Residue Substitutions at the Interface of a Nanobody and a DUF4258 Protein

The target is a bacterial DUF4258 domain-containing protein, of which the sequence used here may represent a single domain. The binder is a nanobody of 112 residues, numbered sequentially along the chain rather than by an antibody scheme. All structures and binding outcomes are computed predictions, with no measurements behind them.

Target sequence: MYMNKFIWTNHALKRLKDRKIAESFANNTLESPDERFENTDGTIKLKKKLENQTATAIIKNNDKEESVVLSFWLDPPNPGTRDFKDKQRYKEMKKSSLLRKFWLTFLNQIGL

Starting nanobody: EVQLVESGGGLVQAGGSLRLSCVASSITIDEDIMAWYRQPPGNERDWVATIVGDLIDYADSVKGRFTVSRDNAKNTLYLQMNSLEPEDTATYYCWDLESDIWGQGTLVTVSS

The site on the target combines a basic helical patch (Lys14, Arg15, Arg19 and Arg82, near His11), a helical surface bearing Asp86, Arg89, Tyr90 and Met93, and a strand face that includes Asn39, Thr43, Ile58, Leu70, Ser71 and Trp73. An adjoining loop presents Thr40 and Asp41. Each step alters the working design, the best nanobody found up to that point, and is compared with it.

Step 1. S26G and E98D shorten two side chains. In the binder's CDR1, Ser26 rests against the target's Tyr90 and Met93, while Glu98 in CDR3 forms salt bridges with Arg15 and Arg19, hydrogen-bonds to Ser71 and meets Trp73. The variant is predicted to be a much worse binder and is discarded. No reliable pose emerges. Aspartate keeps the charge but may lack the reach, and glycine may loosen CDR1.

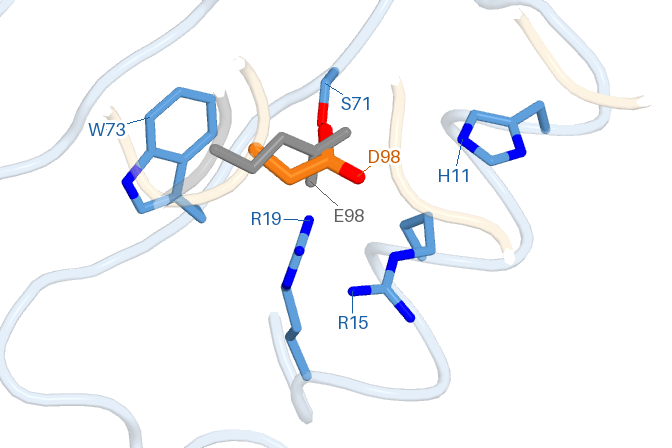
E98D beside target His11, Arg15, Arg19, Ser71 and Trp73, with the old side chain gray, the new one orange and target residues blue. These views use one predicted model apiece and draw its polar contacts as dashes; the text counts only contacts that most of the models share.

Step 2. S26V and D30S both fall in CDR1, where Ser26 touches the target's Tyr90 and Met93 and Asp30 hydrogen-bonds to Arg82 through the backbone. The pair amounts to a predicted improvement and becomes the working design. Val26 keeps the old contacts and adds packing and a backbone hydrogen bond with Arg89, while Ser30 adds a side-chain hydrogen bond to Arg82. A branched hydrophobe plausibly suits the aromatic and methionine surface, although either substitution could supply the gain.

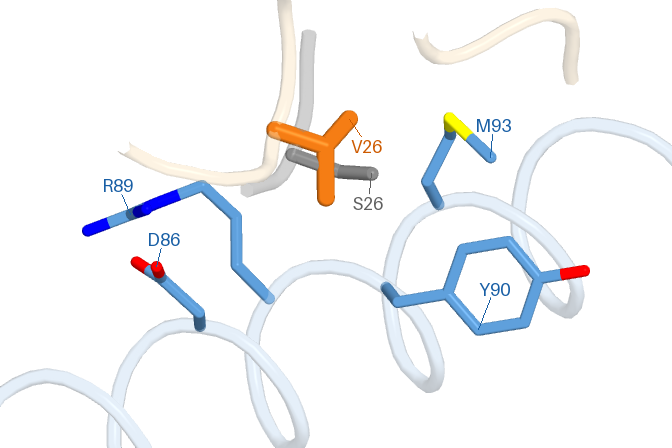
S26V beside target Asp86, Arg89, Tyr90 and Met93.

Step 3. G53N and L97H alter peripheral residues: Gly53 in CDR2 grazes the target's His11, and Leu97 in CDR3 lies loosely against Asn39, Asp41, Thr43, Lys45 and Trp73. Predicted binding falls far below that of the working design, which is retained. Asn53 packs against His11 and His97 hydrogen-bonds to Asp41, but the binder's Asp32 loses its salt bridge to Arg19, and its Glu31 approaches the like-charged target Asp18. The new contacts may come at the price of displacing CDR1.

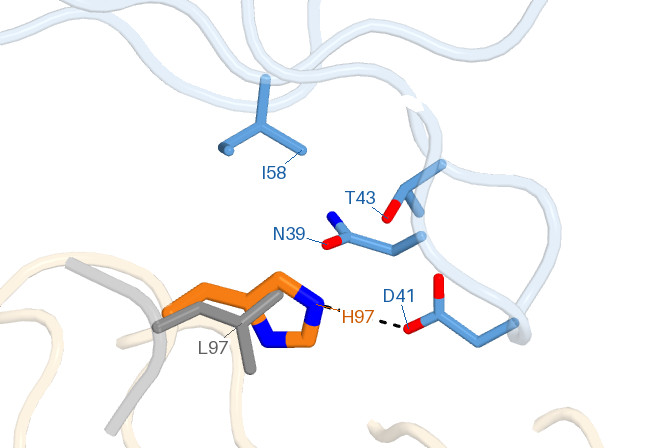
L97H beside target Asn39, Asp41, Thr43 and Ile58.

Step 4. V26Q and E98V replace the valine lying on the target's Arg89, Tyr90 and Met93 and the glutamate paired with Arg15 and Arg19. Modelled engagement with the target fades sharply, and the variant is dropped. It has no dependable pose. Valine at 98 cannot form polar side-chain bonds, and glutamine at 26 may fit the hydrophobic surface poorly.

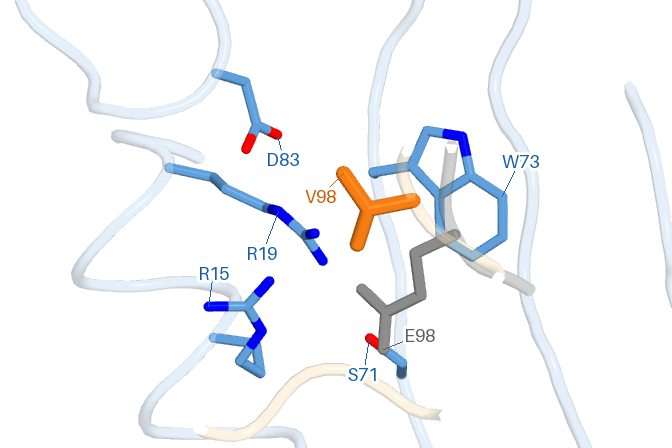
E98V, laid onto the earlier design's pose, near target Arg15, Arg19, Ser71, Trp73 and Asp83.

Step 5. E31Y and I33Y introduce aromatic rings into CDR1. Glu31 has a backbone hydrogen bond to the target's His11 and leans on Arg15, and Ile33 sits against Ile58, Leu70 and Ser71. The prediction is a much worse binder, so neither substitution is kept. The complex cannot be placed with confidence. Tyrosine may be too large for the space at 33, and at 31 it removes an acid from a basic neighbourhood.

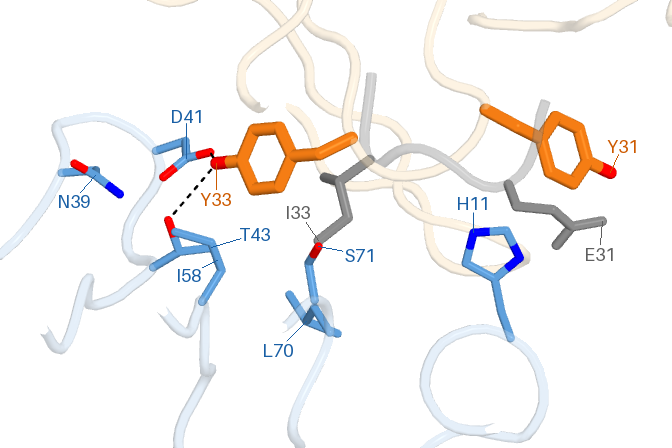
I33Y and E31Y among target His11, Asn39, Asp41, Thr43, Ile58, Leu70 and Ser71.

Step 6. L97Y and E98Y replace the CDR3 leucine near the target's Asp41 and the glutamate that engages Arg15, Arg19, Ser71 and Trp73. Together they are a predicted setback and are not adopted. Tyr97 hydrogen-bonds to Asp41, and Tyr98 packs against Trp73 and Asp83 without the former salt bridges or the bond to Ser71. The binder's Glu31 again nears Asp18. Aromatic packing apparently fails to repay the lost polar contacts.

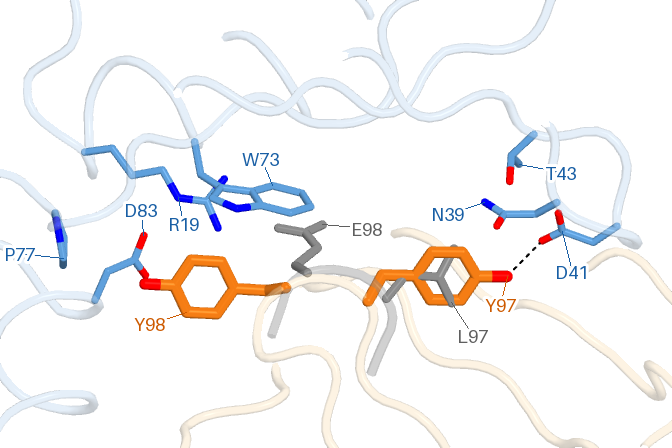
E98Y and L97Y among target Arg19, Asn39, Asp41, Thr43, Trp73, Pro77 and Asp83.

Step 7. V26G removes the side chain resting on the target's Arg89, Tyr90 and Met93, and L97I reshapes the leucine near Asn39 and Asp41. Predicted binding is down against the working design, which stands. Ile97 reaches Ile58, but Gly26 only brushes Asp86. The binder's Val2 settles on Tyr90 as its Glu1 leaves Met93. Lost packing along this helix is the likelier cause.

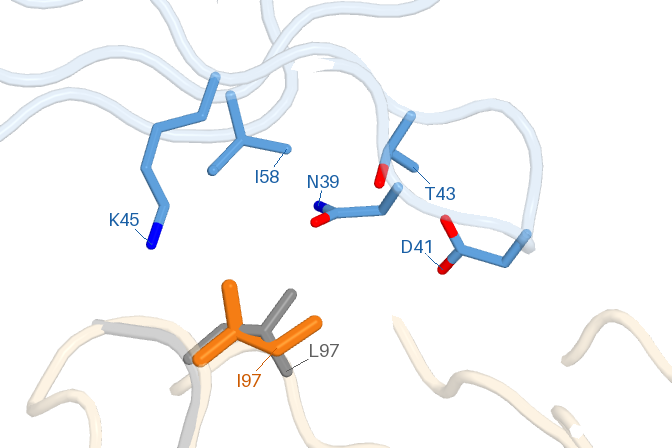
L97I beside target Asn39, Asp41, Thr43, Lys45 and Ile58.

Step 8. I27Y and E31T alter CDR1, where Ile27 scarcely meets the target's Asp86 and Glu31 contacts His11 and Arg15. The variant's predicted engagement weakens greatly, and it is set aside. No credible pose is obtained. An acid at 31 may matter, or Ile27 may support the shape of the loop despite its slight contact.

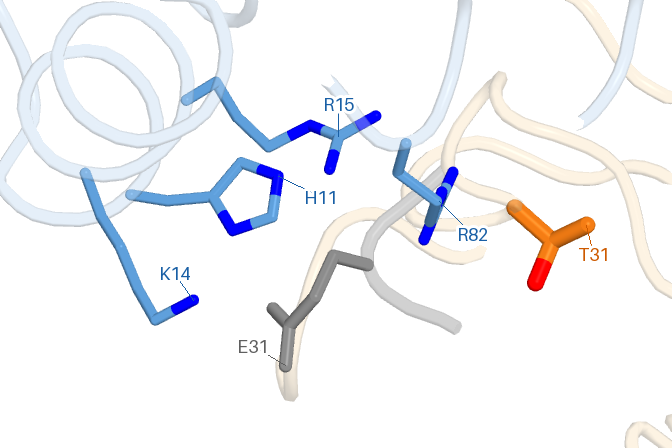
E31T, laid onto the earlier design's pose, near target His11, Lys14, Arg15 and Arg82.

Step 9. L97Y and E98N again replace the loosely seated leucine and the glutamate bridging the target's Arg15 and Arg19. The change is predicted to be about neutral, and the working design remains. Tyr97 hydrogen-bonds to Asp41 and packs against Ile58, while Asn98 has packing and a backbone hydrogen bond with Trp73. Only position 98 differs from step 6, so asparagine appears better tolerated there than tyrosine. The binder's Asp32 also loses Arg19 and its Glu31 nears Asp18, so neither these shifts nor the loss of the Glu98 salt bridges need be decisive.

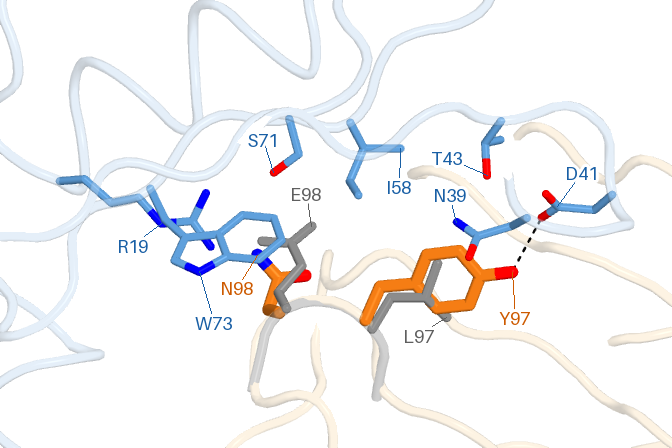
E98N and L97Y among target Arg19, Asn39, Asp41, Thr43, Ile58, Ser71 and Trp73.

Step 10. I27Y and G53T enlarge residues that only skim the target, at Asp86 and His11 respectively. The result is a large predicted setback, and both are rejected. Tyr27 packs against Asp86, while Thr53 remains marginal. Elsewhere the binder's Asp32 loses Arg19, Ile33 loses Ser71, Val52 loses Leu70, and Glu31 approaches Asp18. Such scattered changes suggest that the added bulk unseats the loops.

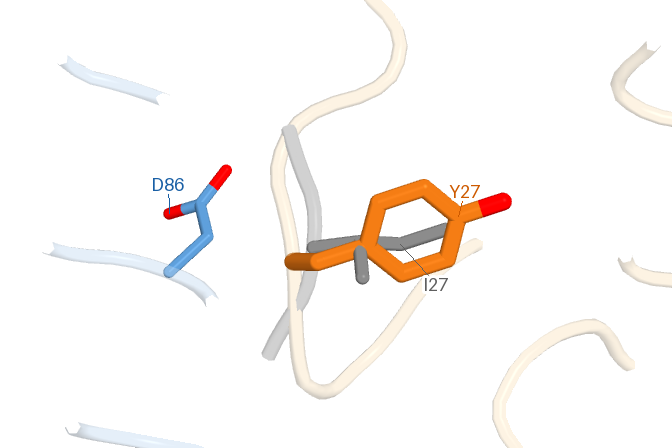
I27Y beside target Asp86.

Step 11. G53K and E98Y replace the glycine near the target's His11 and the glutamate paired with Arg15 and Arg19. Computed binding drops steeply relative to the working design, which is unchanged. The pose is unresolved. Tyr98 still permitted a pose in step 6, which casts suspicion on lysine, a long cation introduced near a basic helix.

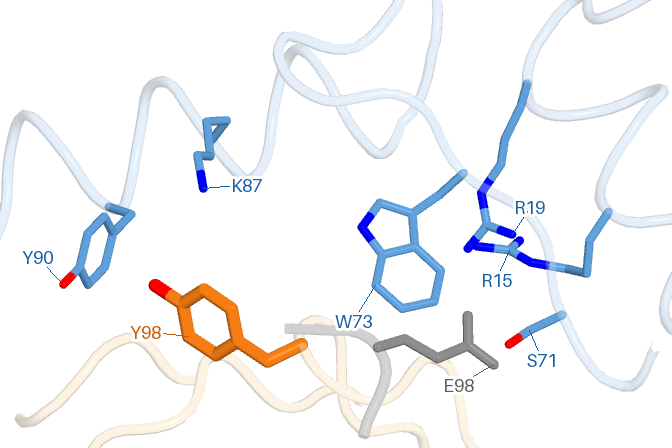
E98Y near target Arg15, Arg19, Ser71, Trp73, Lys87 and Tyr90.

Step 12. T28D and E31D place aspartates in CDR1. Thr28 has backbone hydrogen bonds with the target's Arg82 and Asp86 and a side-chain bond to Asp86, while Glu31 contacts His11 and Arg15. Modelled engagement fades, and the pair is not kept. Asp28 gains a salt bridge to Arg82 but forfeits the side-chain bond to Asp86, and the binder's Ser30 loses its own to Arg82. Asp31 pairs with Lys14 yet lies close to Asp18. The acids flanking this basic patch may offset the new attractions.

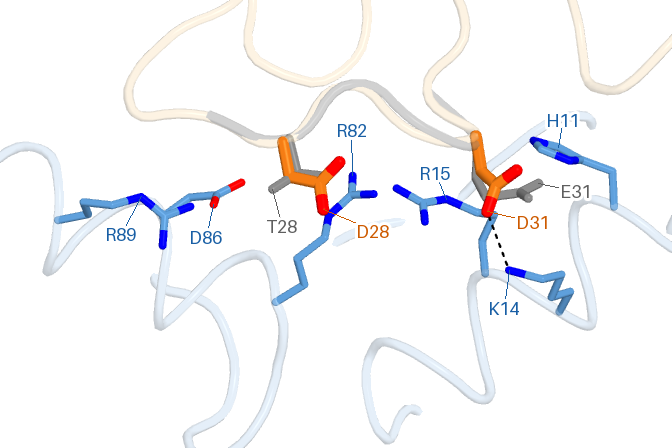
T28D and E31D among target His11, Lys14, Arg15, Arg82, Asp86 and Arg89.

Step 13. V26G and E31D alter the valine on the target's Arg89, Tyr90 and Met93 and the glutamate at His11 and Arg15. The variant is expected to bind much worse and is discarded. Gly26 hardly reaches Asp86 and Arg89, and Asp31 again lies between Lys14 and Asp18. New packing of the binder's Val2 on Tyr90 and Leu97 on Ile58 does not compensate. Both substitutions featured in earlier losses, and their costs may accumulate.

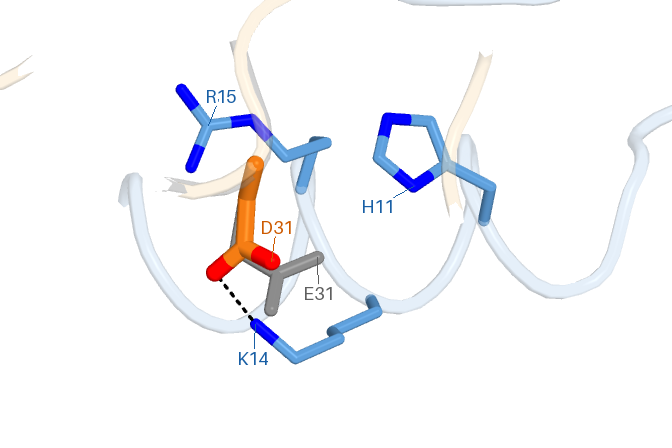
E31D beside target His11, Lys14 and Arg15.

Step 14. V26L enlarges the residue on the target's Arg89, Tyr90 and Met93, and D57R reverses the charge of a CDR2 residue paired with Lys60. The predicted effect is roughly neutral, leaving the working design in place. Leu26 retains only Met93, which the binder's Glu1 vacates, while its Val2 covers Tyr90. Arg57 forms a salt bridge with Asp41 and hydrogen-bonds to its backbone, but lies against the like-charged Lys60. Gains and losses plausibly cancel.

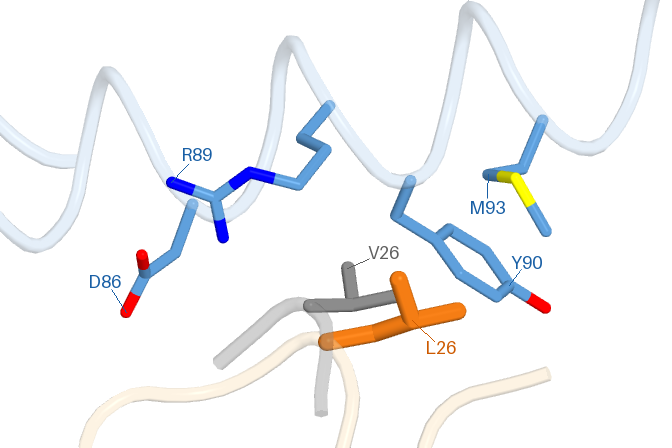
V26L beside target Asp86, Arg89, Tyr90 and Met93.

Step 15. T28A removes the hydroxyl bonded to the target's Asp86, and I33N makes polar the residue lying on Ile58, Leu70 and Ser71. Predicted binding is far down, and the working design is retained. No trustworthy pose results. An amide probably suits the aliphatic patch poorly, though the missing hydroxyl may contribute.

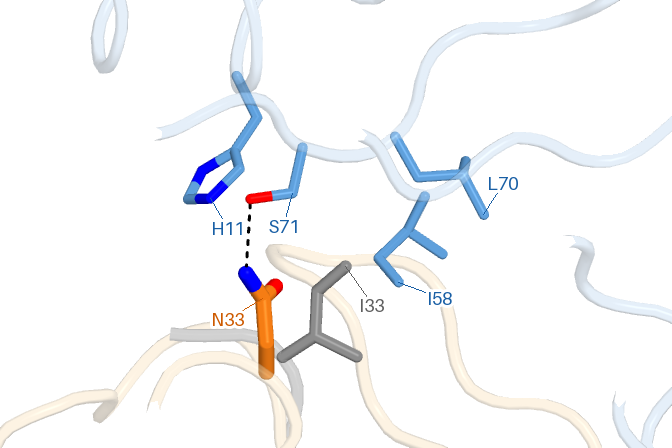
I33N near target His11, Ile58, Leu70 and Ser71.

Step 16. D57Y and E98M remove the acids paired with the target's Lys60 and with Arg15 and Arg19, respectively. Engagement is predicted to fade markedly, so the variant is dropped. Its placement is uncertain, leaving no contacts to interpret. Each acid has already been replaced in a neutral variant, so the larger, less polar replacements or the combined loss may be responsible.

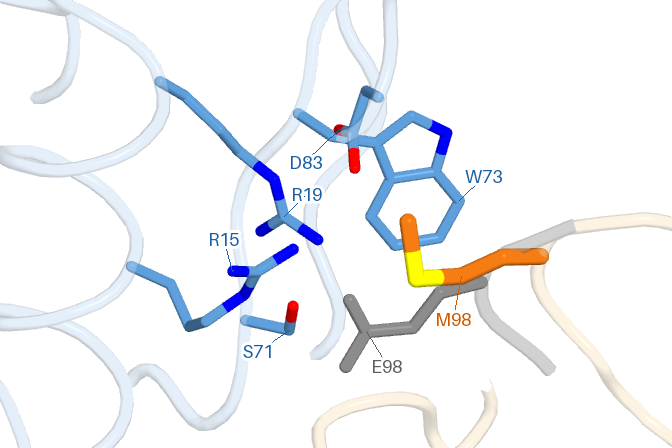
E98M near target Arg15, Arg19, Ser71, Trp73 and Asp83.

Step 17. D57S replaces the aspartate paired with the target's Lys60, and L97R the leucine loosely adjoining Asn39, Asp41 and Thr43. The variant is predicted to be a better binder and becomes the working design. Ser57 makes no persistent contact, whereas Arg97 forms a salt bridge with Asp41, hydrogen-bonds to Thr43 and packs against Asn39 and Ile58. The binder's framework Tyr37 also gains a hydrogen bond to Asn39. Arginine, with its aliphatic stem and charged tip, is the likely source of the gain, although it is not tested alone.

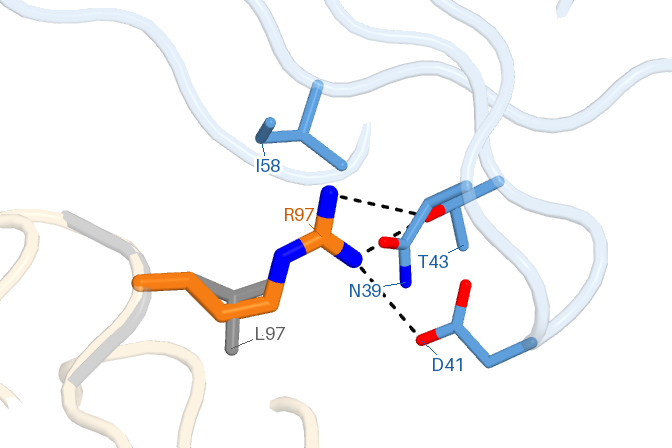
L97R beside target Asn39, Asp41, Thr43 and Ile58.

Step 18. D32Y and R97Y replace the CDR1 aspartate bridging the target's Arg15, Arg19 and Arg82 and the arginine paired with Asp41. They amount to a severe predicted setback and are not carried forward. Tyr32 only hydrogen-bonds to Asp83, and Tyr97 keeps contact with Asp41 and Ile58 without a salt bridge. The binder's Glu31 pairs with Arg15, but its Val26 loses Arg89 and Met93. Since Tyr97 was tolerated in step 9, removing the acid from the arginine cluster is probably the greater cost.

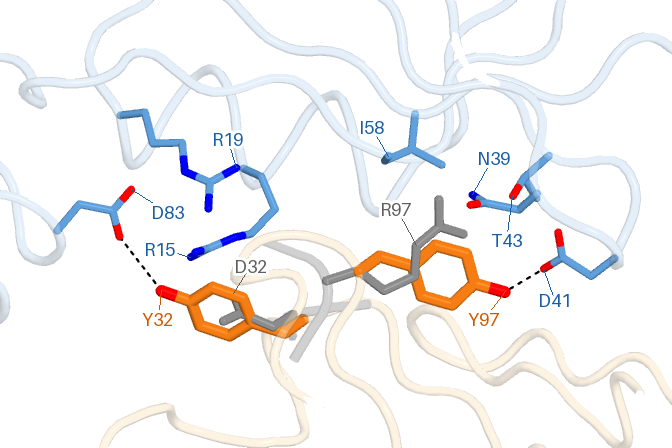
R97Y and D32Y among target Arg15, Arg19, Asn39, Asp41, Thr43, Ile58 and Asp83.

Step 19. S30G and R97I remove the serine hydrogen-bonded to the target's Arg82 and the arginine engaging Asn39, Asp41, Thr43 and Ile58. Modelled binding is far below that of the working design, which stands. Gly30 has no lasting contact, and Ile97 keeps only Ile58. The binder's Tyr37 loses Asn39, while its Trp47 gains packing on Thr40. Hydrophobic contact seemingly cannot replace the polar bonds lost at both positions.

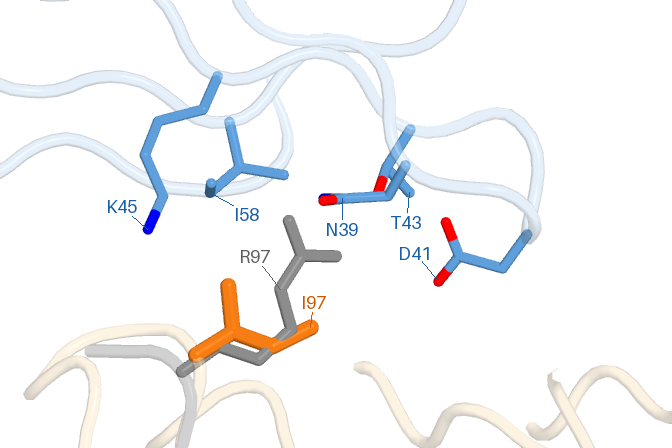
R97I beside target Asn39, Asp41, Thr43, Lys45 and Ile58.

The best design overall is that of step 17, carrying S26V, D30S, D57S and L97R. It has a confidently modelled interface and is predicted to bind far better than the starting nanobody.

Final nanobody: EVQLVESGGGLVQAGGSLRLSCVASVITISEDIMAWYRQPPGNERDWVATIVGDLISYADSVKGRFTVSRDNAKNTLYLQMNSLEPEDTATYYCWDRESDIWGQGTLVTVSS

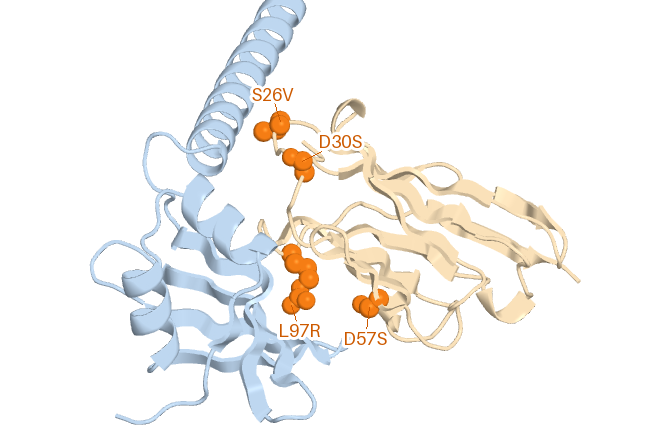
The whole final complex, with the target pale blue, the binder pale orange and side chains that differ from the start as orange spheres.

The predictions favor an interface carried mainly by CDR1 and CDR3, although paired substitutions leave individual contributions inferred. The target's basic patch is best met by the binder's Glu31 and Asp32, supported by Glu98, where asparagine is tolerated alongside Tyr97. Small hydroxyl side chains at binder positions 28 and 30 suit the target's Asp86 and Arg82. Aliphatic residues suit position 26, against Tyr90 and Met93, and position 33, against Ile58 and Leu70. At position 97 the predictions favor arginine, which reaches the target's Asp41 while packing on the strand face, and position 57 appears permissive.

The same predictions argue against glycine at binder positions 26 and 30, replacement of Gly53, tyrosine at 27 and 31 to 33, a polar residue at 33, and aspartate, tyrosine or hydrophobic residues at 98. They also disfavor the aspartate pair at 28 and 31, which suggests that a new salt bridge is worth little when it brings an acid near the target's own Asp18 or Asp86.